Client: The target is inositol-phosphate phosphatase from a Chloroflexota bacterium.

Target sequence: MMRSSRRRARTRMDPAADGTINYLYGIPHWSVSICCADMNGPLAGVVYDPLRGELFSAARGSGARLGDARLAVTDKKDLASALIATGFGYVAAQRVTQGRIIARILGEVRDVRRFGSAALDLAWLAAGRWDAYFESVEKPWDWMAGALLVRESGGRVTELNPQDPAFPRIIASGPRIHDALVTLLAGATEGL

Starting binder: MSEDDEGRRPLKVYVKVEVVRDGEVEVEEAEVEAATLEELIDEAREIAEDYPEVLEELRRLLRR

Folding the sequences together gives this model.
């Protein structure tokens, strides 16, 4: 009989932790994110915003929902008019690099939003509240539920493995701007 | 197809929960492997016990 192994990480308060900073400042923007996966990847995912009472959920092949409403990413066609969500790393040197990436793309898109929750950034993308998302997130508990939500709402998700940890790892958007977004971000990292 | 073998396939739960309790911020981040769906739900419950609506939705999704 074969038993599964477990790995579990618990983090007590650290004022420097990104999601924890929203709590510390009383910024009402945080969530619960759970993703169940099998050998083929994400199977079921939930992102819950208790402050807004919003429960985002998806299952592989069954679509994405906010409560009873089916979700769809936007049908944005032109990257120049796209609203992009993003976030920054925990290390100051990474944020310097990420600032340079932002500077290179800010004139090429409508605007950027940085709210401090990768899970909600992706859930809100799935709900059509913005057009795209990118971030250097590494940990699956930050992005896997949200990525499933995006895919099940008709969006695309590209996972990269950059050598520089400041560079985008997860890129998500509606389908019509996705290739252009990936190309824009690849150009924005050149020489950095 | 080996549906009776699903209890042997590794299932993973990736959880992030942020709560404030007694003036402290607690963040629970976990990657958990489980042998069965029941074990997986039990692990999620232990981590997200304050959010029963999340657990109910997860059960609904996984029964499909």
């Amino acid at each position: 009989m074969m038993r599964s192994s477990r790995r579990r990480a618990r983090t007590r308060m650290d004022p420097a932790a990104d999601g924890t900073i929203n709590y510390l400042y009383g910024i009402p923007h945080w969530s619960v994110s759970i993703c169940c996966a099998d050998m083929n990847g994400p199977l079921a995912g939930v992102v819950y915003d208790p402050l807004r009472g919003e429960l985002f959920s998806a299952a592989r092949g069954s679509g994405a929902r906010l409560g009873d409403a089916r979700l769809a990413v936007t049908d944005k066609k032109d990257l120049a008019s796209a609203l992009i969500a993003t976030g920054f790393g925990y290390v100051a040197a990474q944020r310097v690099t990420q600032g340079r990436i932002i500077a290179r793309i800010l004139g090429e898109v409508r605007d950027v939003r940085r709210f401090g929750s990768a899970a909600l950034d992706l859930a809100w993308l799935a709900a059509g509240r913005w057009d795209a998302y990118f971030e250097s997130v590494e940990k699956p508990w930050d992005w896997m539920a949200g990525a499933l939500l995006v895919r099940e709402s008709g969006g695309r998700v590209t996972e990269l493995n950059p050598q520089d940890p400041a560079f985008p790892r997860i890129i998500a958007s509606g389908p019509r701007i996705h290739d252009a977004l990936v190309t824009l971000l690849a150009g924005a990292t050149e020489g950095l | 197809m080996s549906e009776d073998d699903e209890g042997r396939r590794p299932l993973k739960v990736y959880v992030k929960v942020e709560v404030v309790r007694d003036g402290e911020v607690e963040v629970e981040e976990a990657e958990v492997e489980a042998a069965t769906l029941e074990e997986l739900i039990d692990e999620a419950r232990e981590i997200a016990e304050d959010y029963p609506e999340v657990l109910e939705e997860l059960r609904r999704l996984l029964r499909r």

Consultant: Every structure and every effect on binding here is computed rather than measured, and reflects how a structure prediction model judges the interface.

Client: Round one is E26→W, on the binder's second strand. What happens?

Consultant: Predicted affinity is essentially unchanged. The glutamate only grazes target T11 and R12, while tryptophan rests against target R10. Meanwhile, binder E29 loses its hydrogen bond to target W141, so gain and loss may cancel. The starting binder remains the working design.

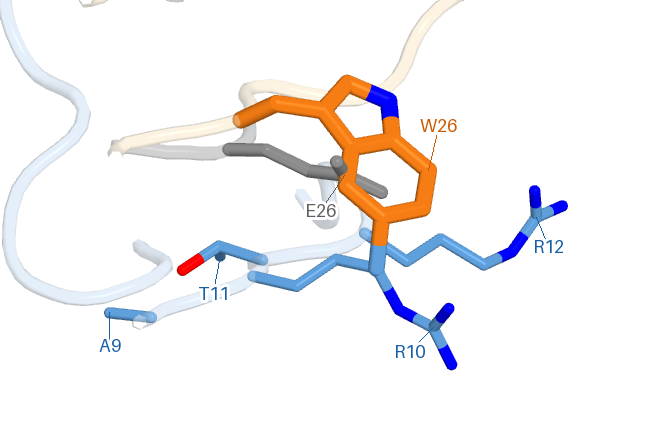
E26→W beside target A9, R10, T11 and R12, with the old side chain gray, the new one orange and target residues blue. Dashes in these pictures mark polar contacts in a single prediction; only those that persist from model to model count as bonds in the text.

Client: What about V25→I, next door?

Consultant: It scores about level with the working design and is not kept. Both side chains lie against target M13 and Y23, and the backbone hydrogen bond to M13 survives. Valine apparently already supplies the branched, nonpolar surface this spot can use.

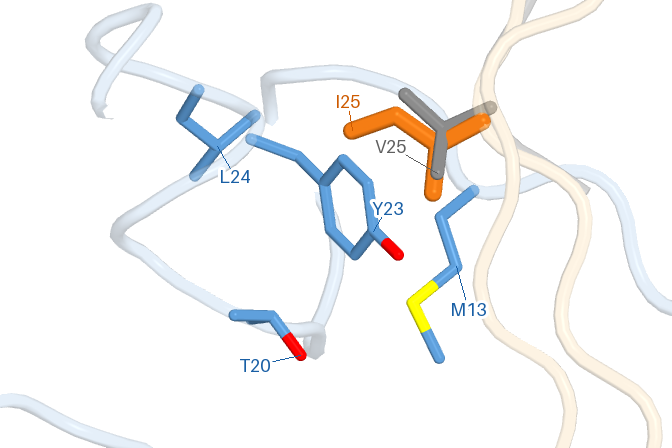
V25→I with target M13, T20, Y23 and L24.

Client: Round three moves to the first helix with E39→F.

Consultant: The predicted effect is negative, so glutamate stays. It sits at the fringe of target R6, whereas phenylalanine finds no lasting partner. Losing a loose attraction to the arginine could matter, but such sparse contacts do not really explain the drop.

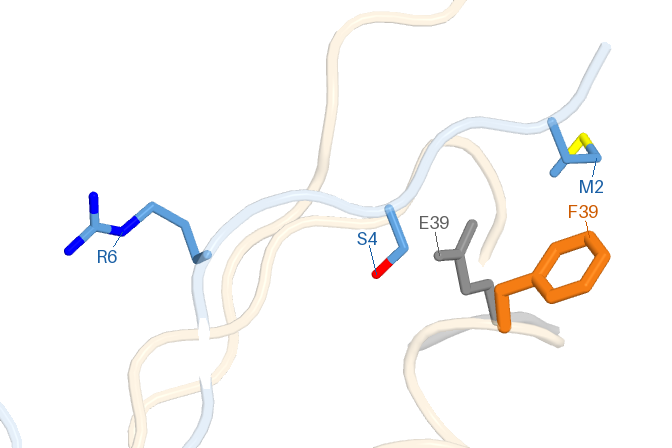
E39→F near target M2, S4 and R6.

Client: How does R64→I, at the binder's C-terminus, fare?

Consultant: The modelled interface improves, and this becomes the working design. Arginine's hydrogen bond to target S62 disappears, and isoleucine makes no stable contact in its place. Elsewhere, binder V13 takes over from binder L58 against target C36, and binder E28 stops packing against target R10. The benefit may come from a shift in how the binder sits, since nothing local accounts for it.

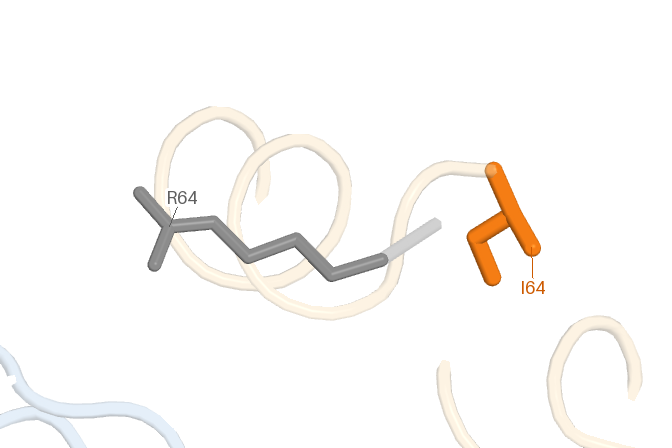
R64→I, with the old binder laid onto the new pose and no target residue close enough to draw.

Client: Round five is L40→V, in the first helix.

Consultant: Predicted affinity increases, and V40 joins I64 in the working design. Leucine and valine both touch target C36. With the shorter side chain, binder Y14 gains packing against target C35 and binder A44 reaches target I34, although binder V13 and L58 lose contacts. Less bulk here plausibly lets the binder settle differently against the target strand.

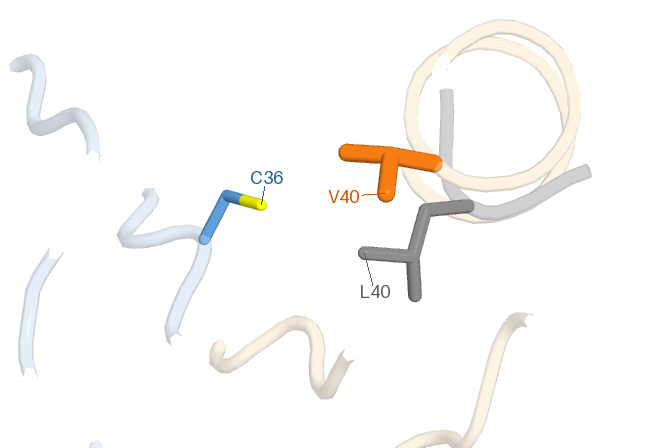
L40→V beside target C36.

Client: What comes of K16→N/V27→Y/Y51→L, spanning both strands and the loop between the helices?

Consultant: The modelled interface deteriorates sharply, and all three are discarded. Asparagine reduces lysine's salt bridge with target D142 to a hydrogen bond. Tyrosine at 27 reaches target M13, G19 and T20, but the backbone pairing with target T11 is gone. Leucine at 51 holds target V32 and Y48 while giving up P50. Any of these losses could hurt, and this round cannot separate them.

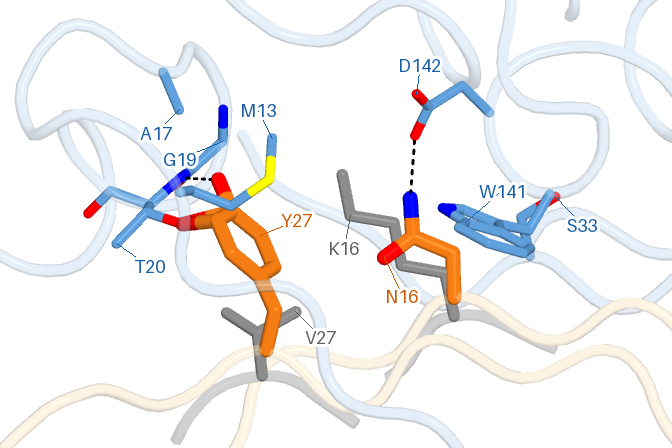
V27→Y and K16→N among target M13, G19, T20, S33, W141 and D142.

Client: And E18→N, on the first strand?

Consultant: The predicted effect is neutral, so E18 stays. Glutamate leans on target T20, while the shorter asparagine only skims target T20, W30 and S31. That contact seems to contribute little in this design.

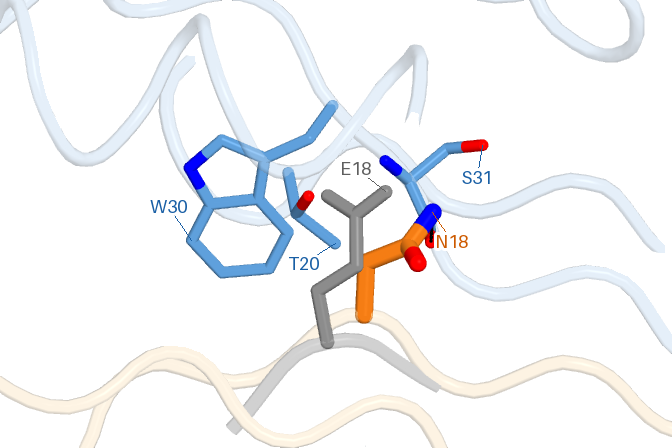
E18→N with target T20, W30 and S31.

Client: Round eight is L11→M, near the start of that strand.

Consultant: Predicted affinity holds steady, and leucine is retained. It contacts target D38, while flexible methionine extends to target C36 and A37 as well. Touching more residues does not necessarily make a better interface.

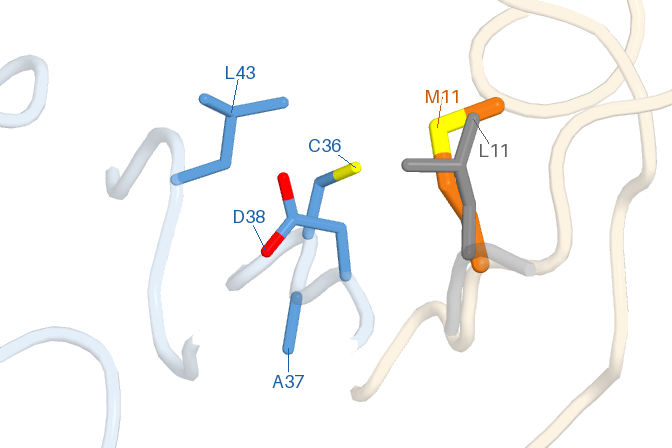
L11→M beside target C36, A37, D38 and L43.

Client: What does V20→P/E26→V/A30→V do to the two strands?

Consultant: It scores about the same, leaving the working design as it is. Position 20 trades target Y23 for W30, valine at 26 has no regular partner, and valine at 30 packs against target R8, which alanine only brushes. Binder E18 also leaves target T20. These positions look tolerant, though opposing effects could be hidden.

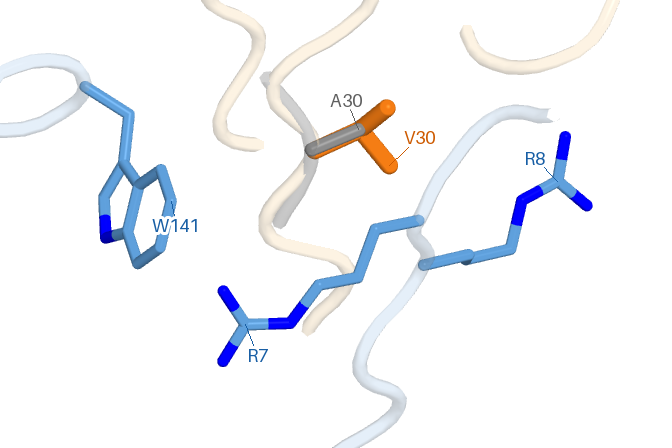
A30→V near target R7, R8 and W141.

Client: Round ten repeats V25→I, now with V40 and I64 present.

Consultant: The modelled interface is no better or worse, so valine stays. Isoleucine keeps target M13 and Y23 and this time adds target L24. In both backgrounds, the extra carbon fits without evident benefit.

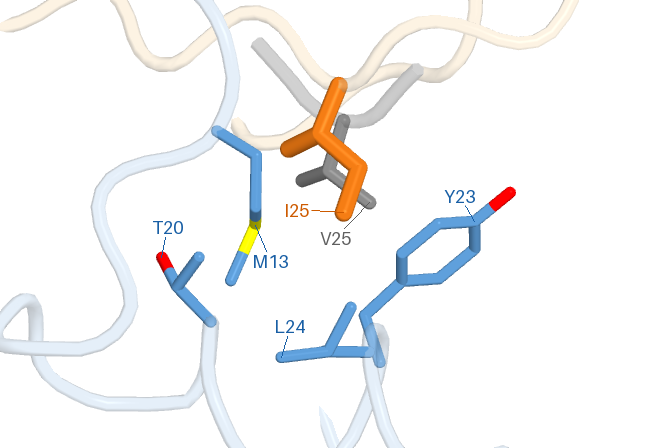
V25→I among target M13, T20, Y23 and L24.

Client: Next is E28→Q/V54→N/E57→W, on the second strand and second helix.

Consultant: Predicted affinity decreases steeply, and the edits are dropped. The binder can no longer be placed reliably, so only the old contacts offer clues. Binder E28 forms a salt bridge with target R10, binder V54 nestles against target I34, V46 and Y48, and binder E57 lies across target V46 and L55 while hydrogen bonding to S57. Removing a charge, putting an amide on a nonpolar patch and inserting a bulky ring are all plausible causes.

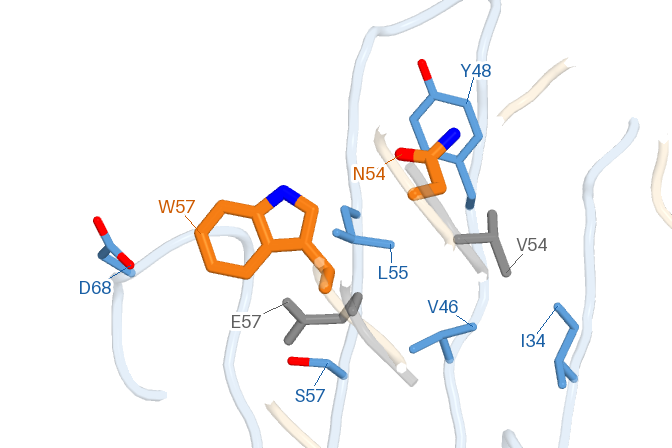
E57→W and V54→N with target I34, V46, Y48, L55 and S57.

Client: How about E24→Y/E29→Q/L62→S, on the same strand and helix?

Consultant: That scores far below the working design and is set aside. Tyrosine replaces a salt bridge to target R12 with packing against R12 and M13. Glutamine removes a negative charge near target D142, which might seem helpful, but loses the hydrogen bond to target W141. Small, polar serine gives up leucine's hold on target L43 and A44. No single edit can take the blame.

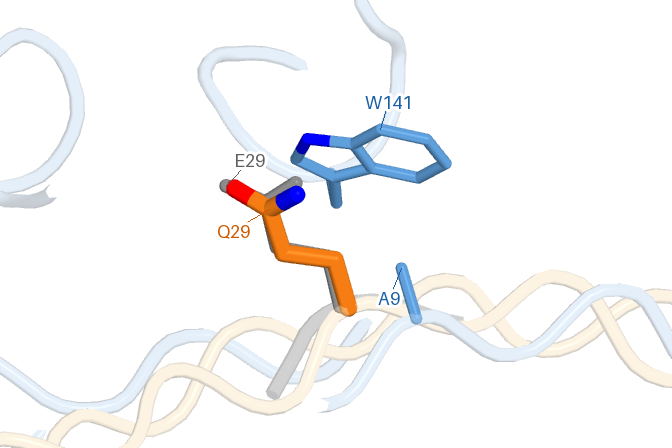
E29→Q beside target A9 and W141.

Client: Round thirteen is E26→R/A30→G/E31→Q, all on the second strand.

Consultant: There is no appreciable predicted effect, and none is carried forward. Positions 26 and 30 hardly engage the target before or after. Glutamine at 31 stays against target W141 but loses the backbone hydrogen bond to target R7, suggesting that this end of the strand pairing is dispensable.

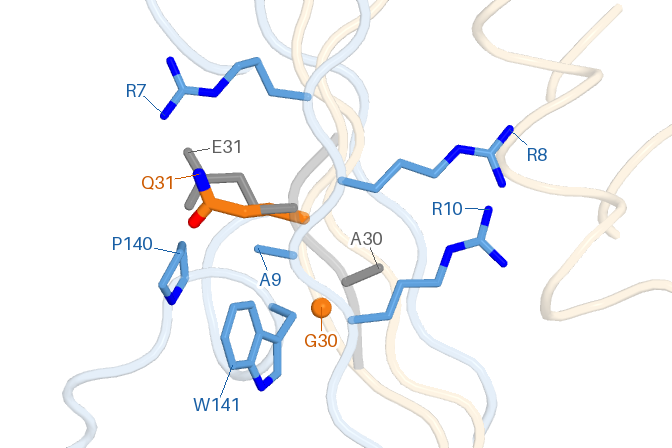
E31→Q and A30→G near target R7, R8, A9, R10, P140 and W141.

Client: What if the edit is E26→D alone?

Consultant: Predicted affinity stays where it is, and so does the working design. Glutamate only brushes target T11, whereas aspartate forms a salt bridge with target R12. An ion pair exposed to water often yields little, which may apply here. Every variant at binder position 26 so far comes out about even.

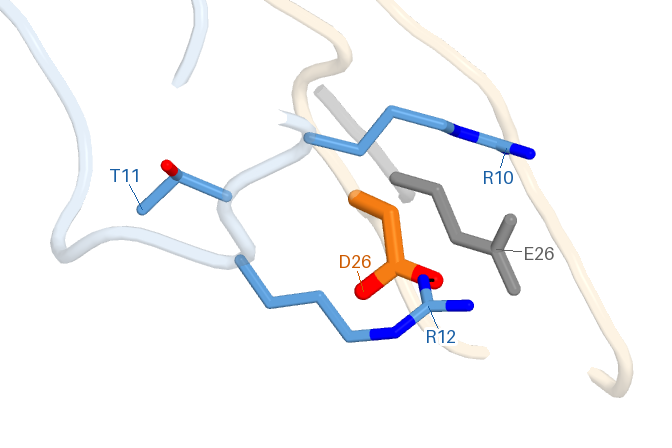
E26→D with target R10, T11 and R12.

Client: Round fifteen is L62→Y, toward the end of the second helix.

Consultant: The predicted effect is strongly negative, so leucine stays. Tyrosine retains target L43 but loses target A44. Binder L58 gains contacts, while binder Y14, E31 and A44 lose their packing against target C35, W141 and I34, respectively. The larger, polar-tipped ring probably fits poorly and shifts the binder. This isolates position 62 as sensitive and makes the earlier serine a credible suspect.

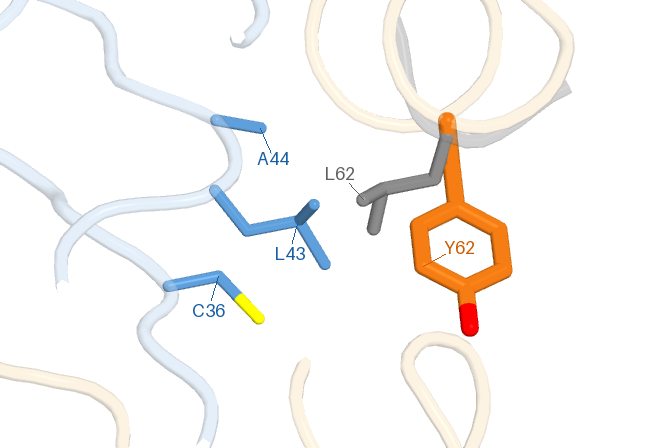
L62→Y beside target C36, L43 and A44.

Client: And E24→D, on the second strand?

Consultant: It scores on a par with the working design and is not adopted. Aspartate preserves the salt bridge to target R12 and also packs against it. Either length of acidic side chain appears to serve.

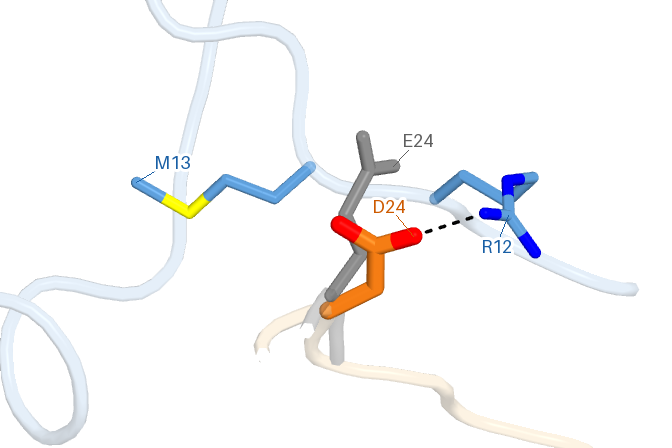
E24→D with target R12 and M13.

Client: Round seventeen is R9→Q/V13→L/Y51→F, in the opening loop, the first strand and the loop between the helices.

Consultant: The modelled interface improves, and all three enter the working design. Position 9 moves from grazing target L43 to grazing target D38, and position 13 stays marginal to target I34 and C35. Phenylalanine keeps tyrosine's contacts with target V32, Y48 and P50, so the ring seems sufficient without its hydroxyl. Elsewhere, binder E18 gains a hydrogen bond to the backbone of target S31, the backbone of binder V19 bonds to target Y23, and binder E53 reaches target L55, while binder A44 leaves target I34. The gain may be indirect and cannot be assigned to one edit.

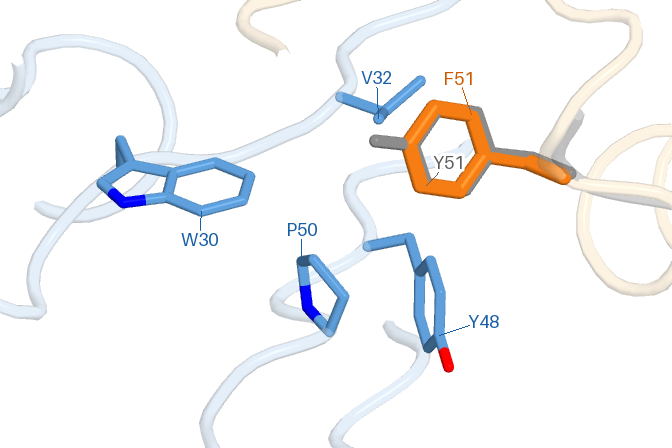
Y51→F among target W30, V32, Y48 and P50.

Client: Which design is best overall?

Consultant: The one carrying R9→Q/V13→L/L40→V/Y51→F/R64→I. It scores far above the starting binder, and its interface is predicted with confidence.

Final binder: MSEDDEGRQPLKLYVKVEVVRDGEVEVEEAEVEAATLEEVIDEAREIAEDFPEVLEELRRLLRI

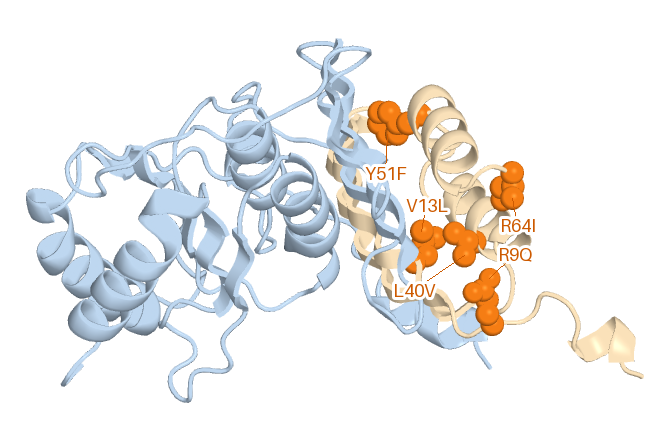
The final complex, with the target pale blue, the binder pale orange and side chains that differ from the start as orange spheres.

Client: What does this target want from a binder?

Consultant: The predictions favor a strand that pairs with the target's own, through backbone hydrogen bonds from binder K12, Y14 and K16 to target A37, C35 and S33. The aromatic ring of Y14 covers target P140, W141 and M144, and positive K16 meets target D142. On the second strand, binder V27 pairs with target T11, acidic residues at 24 and 28 face target R12 and R10, and valine or isoleucine at 25 suits target M13 and Y23. Much of this rests on modelled contacts or combined edits, so individual contributions are uncertain.

They also favor well-fitted nonpolar side chains across the target's sheet: valine over leucine at binder position 40, an aromatic ring at 51, valine at 54, and leucines at 61 and 62. Binder E53 and E57 add hydrogen bonds to target Y48 and S57, and isoleucine is preferred to arginine at 64 for no clear local reason.

The predictions argue against tyrosine at binder position 62, phenylalanine at 39, and combinations that remove salt bridges while disturbing the nonpolar contacts at 51, 54 or 62. Extra contacts at 11, 25 and 26 bring no evident predicted gain, so preserving the strand pairing and the fit against the sheet comes first.